The target is ribosome-associated protein Y (PSrp-1) from Bacteroidota.

Target sequence: MKITVQAMGLTPHQPLEEYLDKKLNKLDTFYDKILECQVFLKVENTSEKENKTTEIILAVPGDDIVVKKTCATFEEAIDKCYDIAKKLLIKKKEKN

Starting nanobody, numbered sequentially along the chain: EVQLVESGGGLVQPGGSLTLSCAASGFDIIDYSMAWYRQAPGKKRELVAYIFSDGEAYYMKSVKGRFTISRDNAKNSVYLQMNSLRAEDTAVYYCAAADSSVSKLYWGQGTLVTVSS

Predicted structure:
């Protein structure tokens, strides 16, 4: 699956990019027609501790899937986005 | 109820400029990421530009420096300023809103941009 990562005013660390790649490529095991995955990483301009936003757009046949989470770390936000995307992809596969 | 209406498409010569507009109704764009996509004949739809609620923006590589996405929350509208247009920019351009609460993109009907001499 093609994964494109766009970071807002930051350079993601190598381990974060590897974590993201490994985690999101698992989605192919639940739905085999994912065309591409766009990932936005953003640190929100706020004093809140939870200010790491991950927004993911999955290009699939039909309507694209969008998931967004803001957490204390990018890894946590990626995990939560993954869980939602997995559920939606399984549901989409079962309707076929 | 949720509606996105694009306008401003047309025929333009290479090197020319166009401004696309997207008027939203049925929701307030202030808390949404907004996007412009395009689809050329026989191609898949591709992300052109993406703008967060705070105004920070991303662009695909081929349009960076030529296109500018902007938002006007008071007018509930999003714009795409397209400069230095090329033939390969010919496509139907779509406005989209990223609604993460229901995990969907909402789409407009599209506006055609044709770049031809």
């Amino acid at each position: 699956m093609k994964i494109t990562v766009q970071a807002m005013g930051l350079t993601p660390h190598q381990p974060l990019e590897e974590y993201l790649d490994k985690k999101l490529n698992k989605l192919d095991t639940f739905y085999d027609k994912i065309l591409e995955c766009q990932v936005f990483l953003k640190v929100e301009n706020t004093s809140e501790k939870e200010n790491k936003t991950t927004e993911i757009i999955l290009a699939v046949p039909g309507d694209d899937i969008v998931v967004k989470k803001t957490c204390a770390t990018f890894e946590e936000a990626i995990d939560k986005c993954y869980d939602i995307a997995k559920k939606l992809l399984i549901k989409k596969k079962e309707k076929n | 109820e949720v509606q996105l209406v694009e306008s401003g498409g047309g025929l333009v010569q290479p090197g020319g400029s166009l401004t696309l507009s997207c008027a939203a109704s049925g929701f307030d764009i202030i808390d949404y990421s907004m996007a412009w996509y395009r689809q050329a004949p026989g191609k898949k739809r591709e992300l052109v530009a993406y703008i967060f609620s705070d105004g920070e923006a991303y662009y695909m590589k081929s349009v960076k420096g030529r296109f500018t996405i902007s938002r006007d929350n008071a007018k509930n509208s999003v714009y795409l300023q397209m400069n230095s247009l090329r033939a390969e920019d010919t496509a139907v351009y779509y406005c989209a809103a990223a609604d993460s609460s229901v995990s969907k993109l909402y789409w407009g009907q599209g506006t055609l941009v044709t770049v031809s001499s």

All structures here are computed, so every effect on binding is a prediction rather than a measurement.

The first step, p.Asp99Glu in the binder's CDR3 loop, is predicted to weaken binding greatly. Asp99 has no lasting contact with the target, yet adding one methylene group leaves the nanobody without a reliable modeled placement. The contacts do not explain the loss.

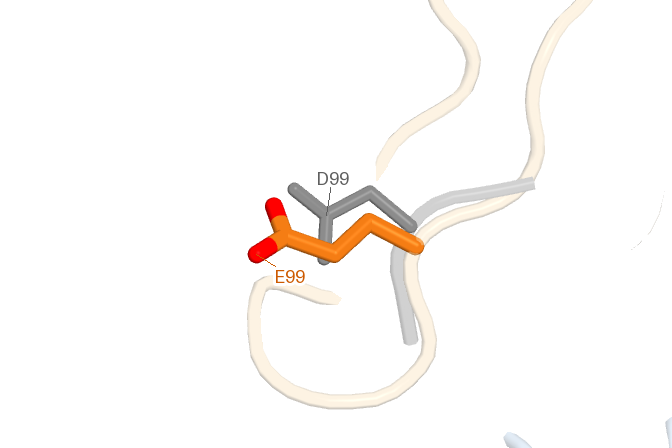
The p.Asp99Glu site, with the old side chain gray and the new one orange; target residues, blue in close-ups, are too distant to appear here. Dashes in these pictures mark polar contacts in a single prediction; some don't hold up in repeat predictions, and the text doesn't count them.

In CDR2, p.Tyr50Val comes out far behind the starting design in the prediction. The tyrosine rests against target Phe40, Glu55 and Ile57 and forms a hydrogen bond with Glu55. Valine is hydrophobic but lacks both the reach and the hydroxyl, which may be why no convincing complex emerges.

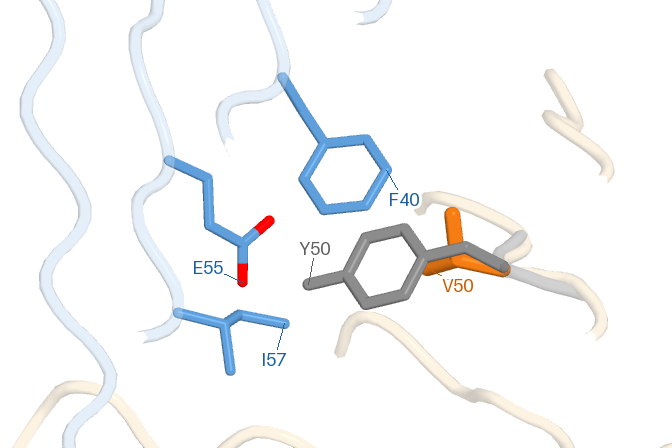
The p.Tyr50Val substitution beside target Phe40, Glu55 and Ile57.

At the same position, p.Tyr50Asn is predicted to be severely damaging. The binder's placement is again uncertain. Asparagine can donate hydrogen bonds, but it is probably too short to reach target Glu55 and too polar to replace a ring against Phe40 and Ile57.

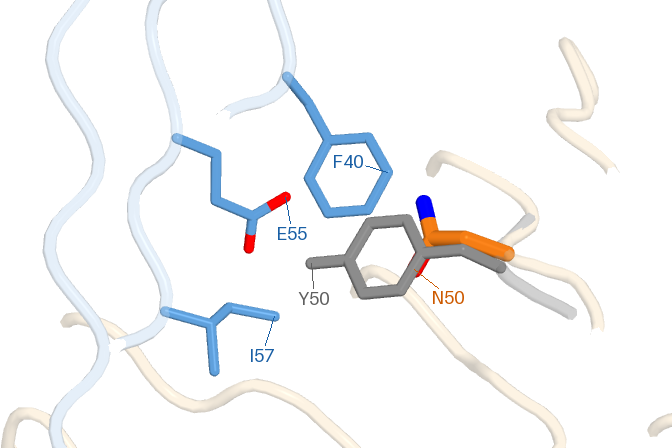
Target Phe40, Glu55 and Ile57 around p.Tyr50Asn.

The CDR2 pair p.Phe52Gln + p.Tyr58Ile scores far below the starting design. Binder Phe52 covers target Met8, Phe40 and Lys42, while binder Tyr58 lies along target Gln6, Ala7, Met8 and Phe40 and hydrogen-bonds to the Met8 backbone. The variant has no dependable docking. Lost aromatic surface is a likely cause, though the two effects cannot be separated here.

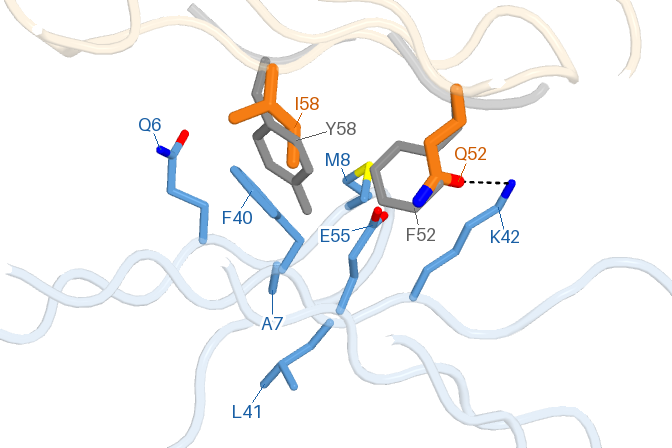
The p.Phe52Gln + p.Tyr58Ile pair, with target residues including Gln6, Met8, Phe40 and Lys42.

On its own, p.Tyr58Lys is predicted to weaken binding sharply. A flexible, charged chain replaces the ring that spans target Gln6 to Met8 and Phe40, and no clear binding arrangement remains. This partly nonpolar patch appears to prefer a broad, flat partner. The starting design is still the best design so far.

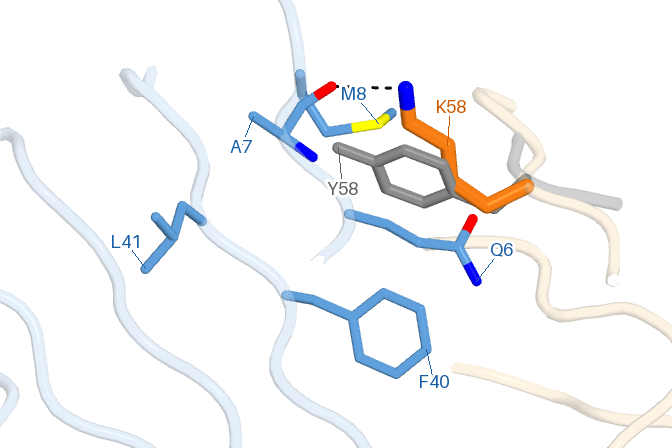
The p.Tyr58Lys substitution near target Gln6, Ala7, Met8 and Phe40.

With p.Ser100Phe in CDR3, the nanobody comes out far ahead in the prediction. Serine touches only target Lys68, whereas phenylalanine also reaches Glu55, Val66 and Val67. The ring plausibly buries strand surface that serine leaves open, including the hydrocarbon parts of the charged residues. Nearby, packing against target Glu55 passes from binder Tyr50 to Phe52. The substitution is carried forward.

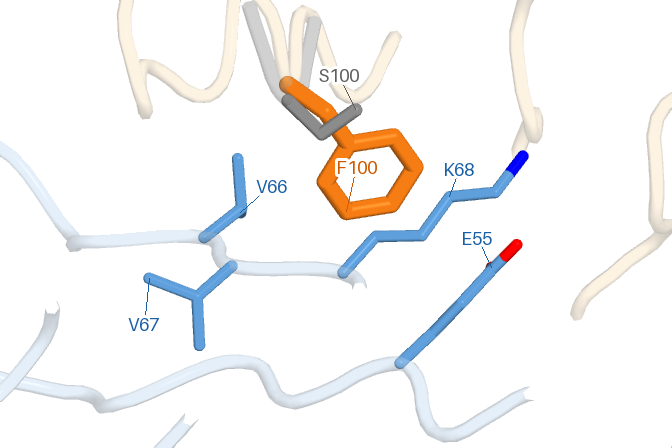
Target Glu55, Val66, Val67 and Lys68 around p.Ser100Phe.

Further along CDR3, p.Ser103Val scores below the best design so far. Serine holds target Val66 through a backbone-to-backbone hydrogen bond and a bond from its hydroxyl to that residue's backbone. Valine keeps the former, loses the latter and meets target Leu88, while binder Leu47 gains contact with target Gln38. This modest added packing apparently does not make up for replacing serine.

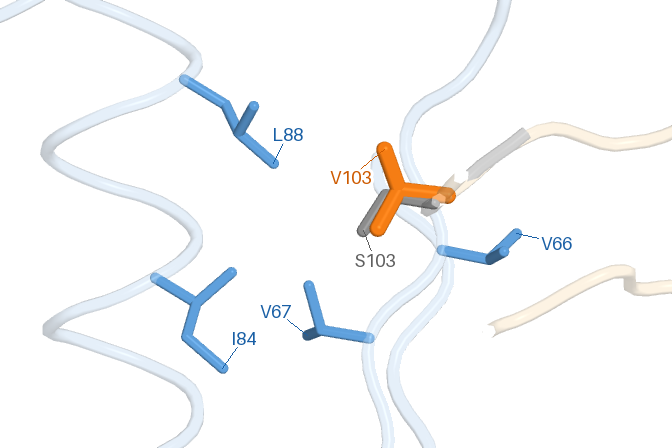
The p.Ser103Val substitution beside target Val66, Val67, Ile84 and Leu88.

Its neighbor p.Lys104Tyr is predicted to be tolerated, with little change. Lysine only grazes target Asp63, Asp64 and Val66, whereas tyrosine leans on Asp63 and hydrogen-bonds to it. The closer contact may simply offset the loss of a positive charge beside an acidic loop. Lys104 stays.

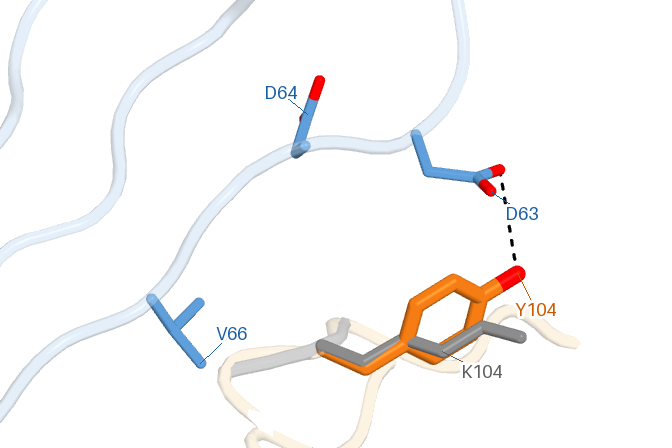
Target Asp63, Asp64 and Val66 near p.Lys104Tyr.

Combining p.Ser33Asn + p.Asp99Ile is predicted to be highly damaging. Binder Ser33, in CDR1, hydrogen-bonds to target Glu55, and binder Asp99 now brushes target Val66. The variant cannot be placed reliably. Asparagine might crowd the Glu55 site, or removing aspartate might disturb the shape of CDR3.

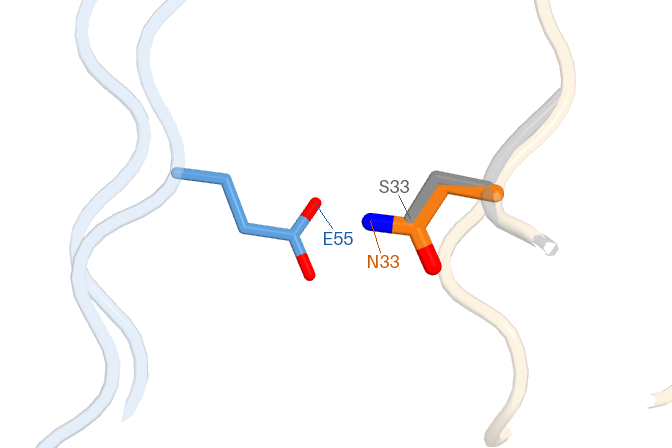
The p.Ser33Asn substitution near target Glu55, with the variant superimposed on the earlier design's pose.

In CDR2, p.Glu56Met comes out about level in the prediction. Glutamate forms a salt bridge with target Lys42, while methionine lies against that lysine and target Met8. Nonpolar contact seems to compensate for the lost charge pair, and Glu56 is retained.

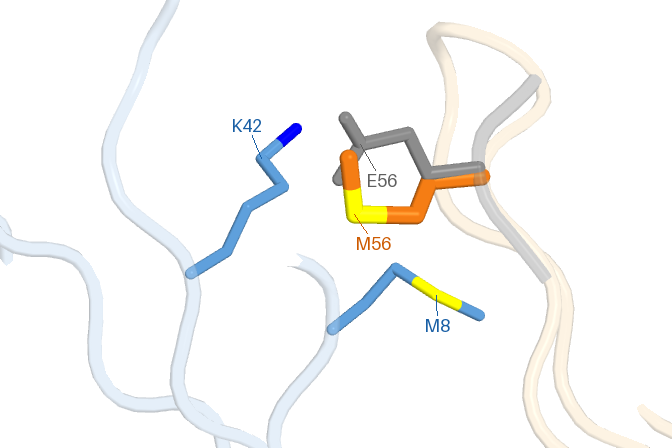
Target Met8 and Lys42 beside p.Glu56Met.

A large drop in predicted binding follows p.Tyr50Thr. Tyrosine contacts target Phe40 and Ile57 and bonds to Glu55, but threonine merely skims Phe40. An added contact between binder Leu47 and target Gln38 does not rescue it. Taken with valine and asparagine, the result suggests that this position needs the length and surface of a ring, which a hydroxyl on a short chain cannot replace.

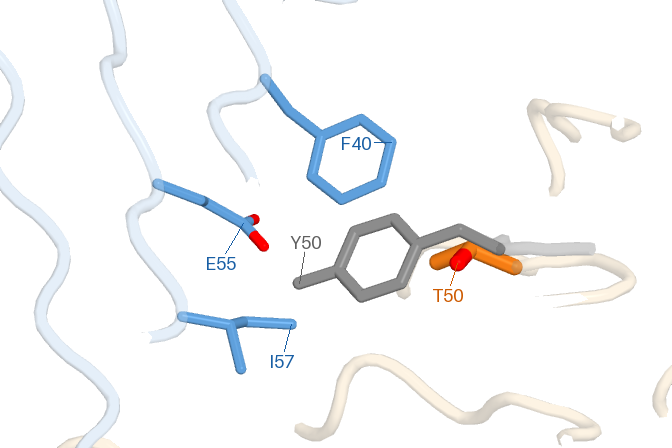
The p.Tyr50Thr substitution with target Phe40, Glu55 and Ile57.

The CDR3 substitution p.Leu105Ile comes out behind in the prediction. Both isomers sit against target Asp64 and Val66, so the contacts offer no explanation. Branching closer to the backbone may fit less comfortably here.

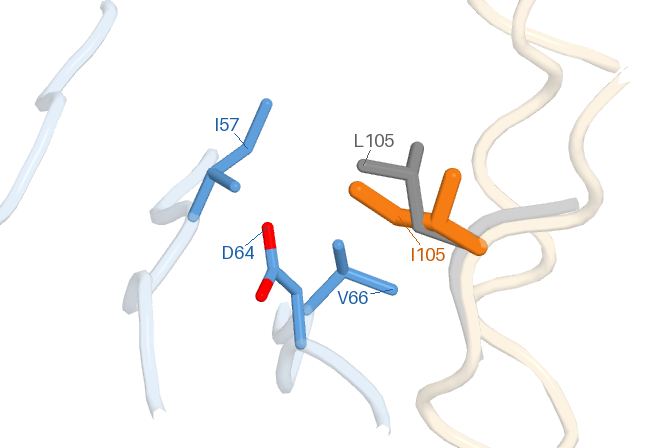
Target Ile57, Asp64 and Val66 around p.Leu105Ile.

Together, p.Asp28Ser + p.Ser103His are predicted to strengthen binding. Position 28, in CDR1, makes no persistent target contact with either side chain. His103 preserves both kinds of hydrogen bond to target Val66 and extends to the target's helical residues Ile84 and Leu88. That makes histidine the likelier contributor, although this step does not isolate it. Both substitutions join the best design so far.

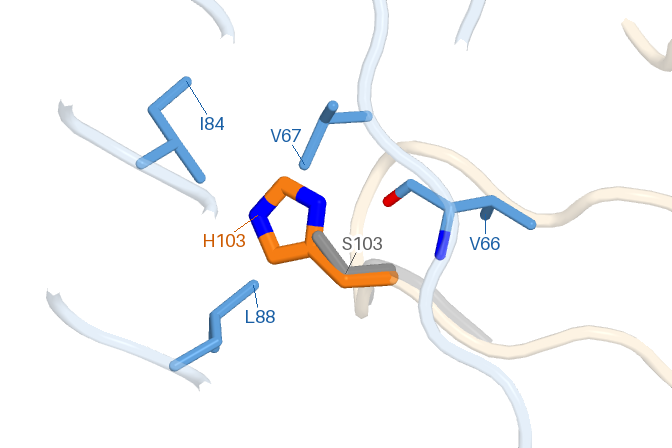
The p.Ser103His substitution beside target Val66, Val67, Ile84 and Leu88.

The variant p.Gly55Ser scores about the same as the best design so far. Neither residue at this CDR2 position engages the target steadily. Binder Lys44 no longer lies close to the like-charged target Lys2, but no benefit is evident, and glycine is kept.

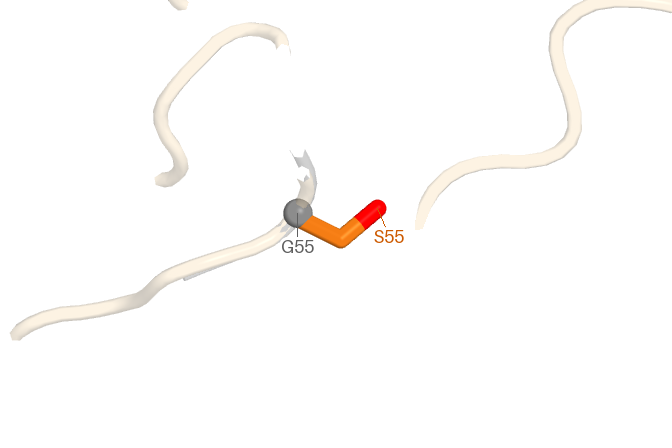
The p.Gly55Ser site, with no target residue near enough to draw.

Also in CDR2, p.Phe52Tyr is predicted to be tolerated, without a gain. Phenylalanine contacts target Met8, Phe40, Lys42 and Glu55, of which tyrosine keeps Lys42 and Glu55. Binder Tyr58 also loses touch with target Met8, and binder Lys44 parts from target Lys2. The thinner packing has no apparent cost, suggesting that either ring can serve. Phe52 remains.

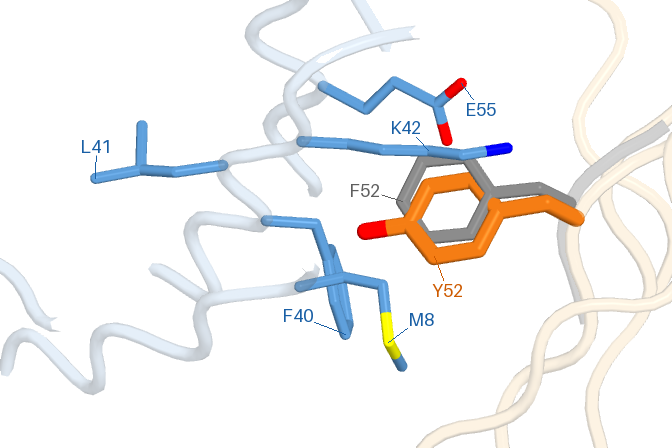
Target Met8, Phe40, Lys42 and Glu55 around p.Phe52Tyr.

In CDR1, p.Tyr32Ala is predicted to be advantageous. Neither side chain has a stable target contact, and the differences appear elsewhere. The binder's framework residue Tyr37 gains a hydrogen bond to target Gln38, binder Leu105 takes over from Tyr50 against target Ile57, and binder Lys44 is no longer near target Lys2. Removing a bulky ring may let the binding face settle more favorably. Ala32 is carried forward.

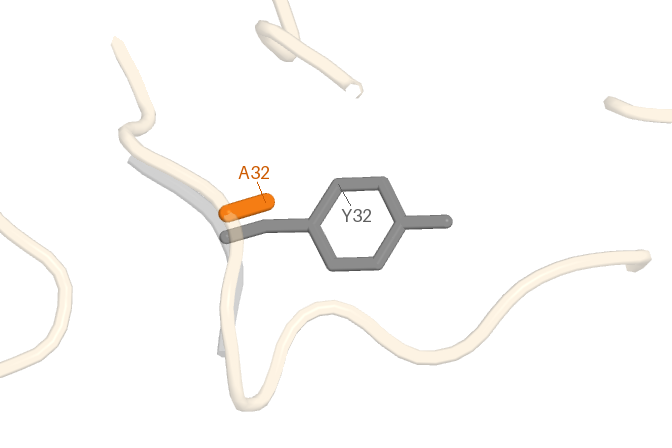
The p.Tyr32Ala site, with no target residue close enough to show.

The pair p.Glu56Gln + p.His103Tyr leaves predicted binding essentially unchanged. Gln56 still lies against target Lys42, without the salt bridge. Tyr103 loses the side-chain hydrogen bond to target Val66 but keeps the backbone pairing and the contacts with target Ile84 and Leu88. Unless opposing effects cancel, both lost interactions seem dispensable when this packing survives. Neither substitution is adopted.

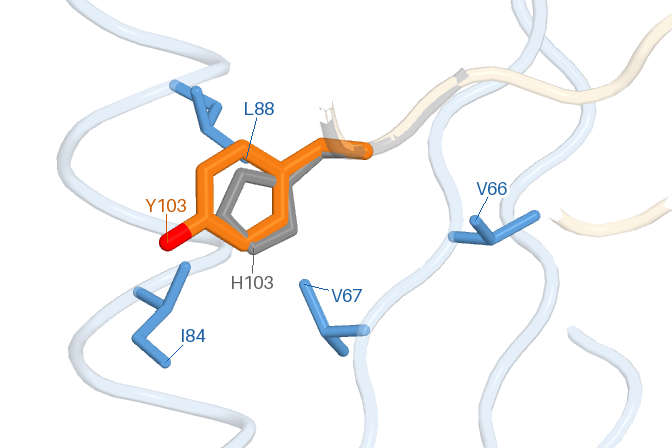
Target Val66, Val67, Ile84 and Leu88 near p.His103Tyr.

With p.His103Ile + p.Lys104Glu, the design falls far behind in the prediction. Ile103 retains contact with target Leu88 but loses Ile84 and all hydrogen bonding to Val66. Glu104 replaces a lightly engaged lysine with a negative charge close to target Asp63. Broken backbone pairing and charge repulsion could both contribute.

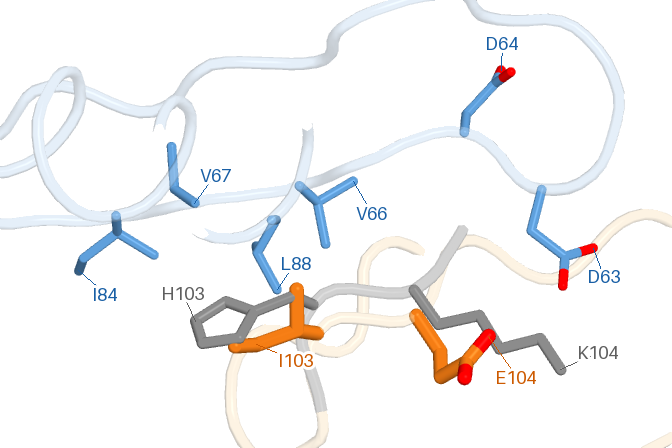
The p.His103Ile + p.Lys104Glu pair with target Asp63, Asp64, Val66, Ile84 and Leu88.

The combination p.Ser33Pro + p.Ala98Leu scores below the best design so far. Proline gives up serine's hydrogen bond to target Glu55 and hardly meets that residue. In CDR3, Leu98 keeps alanine's contact with target Val66 and adds Ile57, which binder Leu105 loses. Binder Tyr37 loses its bond to target Gln38, and binder Tyr58 trades target Met8 for Phe40. The missing hydrogen bonds or crowding by leucine may be responsible, but neither substitution can be singled out.

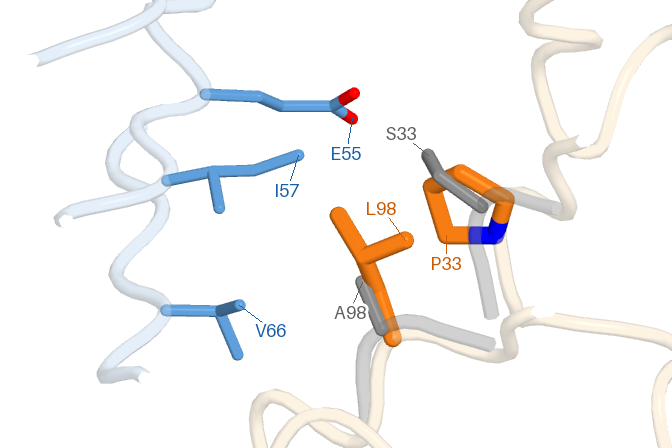
Target Glu55, Ile57 and Val66 around p.Ser33Pro + p.Ala98Leu.

The best design overall carries p.Asp28Ser + p.Tyr32Ala + p.Ser100Phe + p.Ser103His. It comes out far ahead of the starting design in the prediction, with a confidently modeled interface.

Final sequence: EVQLVESGGGLVQPGGSLTLSCAASGFSIIDASMAWYRQAPGKKRELVAYIFSDGEAYYMKSVKGRFTISRDNAKNSVYLQMNSLRAEDTAVYYCAAADFSVHKLYWGQGTLVTVSS

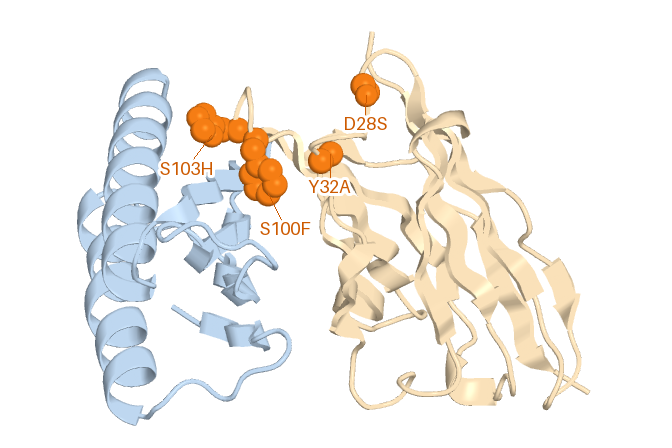
The final complex, with the target pale blue, the binder pale orange and the side chains that differ from the start as orange spheres.

Against this target, the predictions favor aromatic CDR2 side chains over target Met8 and Phe40: tyrosine at binder positions 50 and 58, and phenylalanine or tyrosine at 52. Hydrogen bonds frame this patch, from binder Ser33 and Tyr50 to target Glu55 and from binder Tyr37 to target Gln38. Binder Asp54 and Glu56 pair with target Lys42, although position 56 also accepts a neutral side chain that lies against the lysine.

In CDR3, the predictions favor phenylalanine at 100 across target Val66 to Lys68, leucine at 105, and a ring at 103 that reaches target Ile84 and Leu88 while preserving backbone pairing with Val66. Outside the main contacts, they prefer alanine to tyrosine at binder position 32 and favor keeping Asp99. They argue against short side chains at 50, lysine at 58, and β-branched residues at 103 or 105. On the less certain evidence of paired substitutions, they also discourage replacing binder Ser33, enlarging Ala98 or placing an acid at 104 beside target Asp63.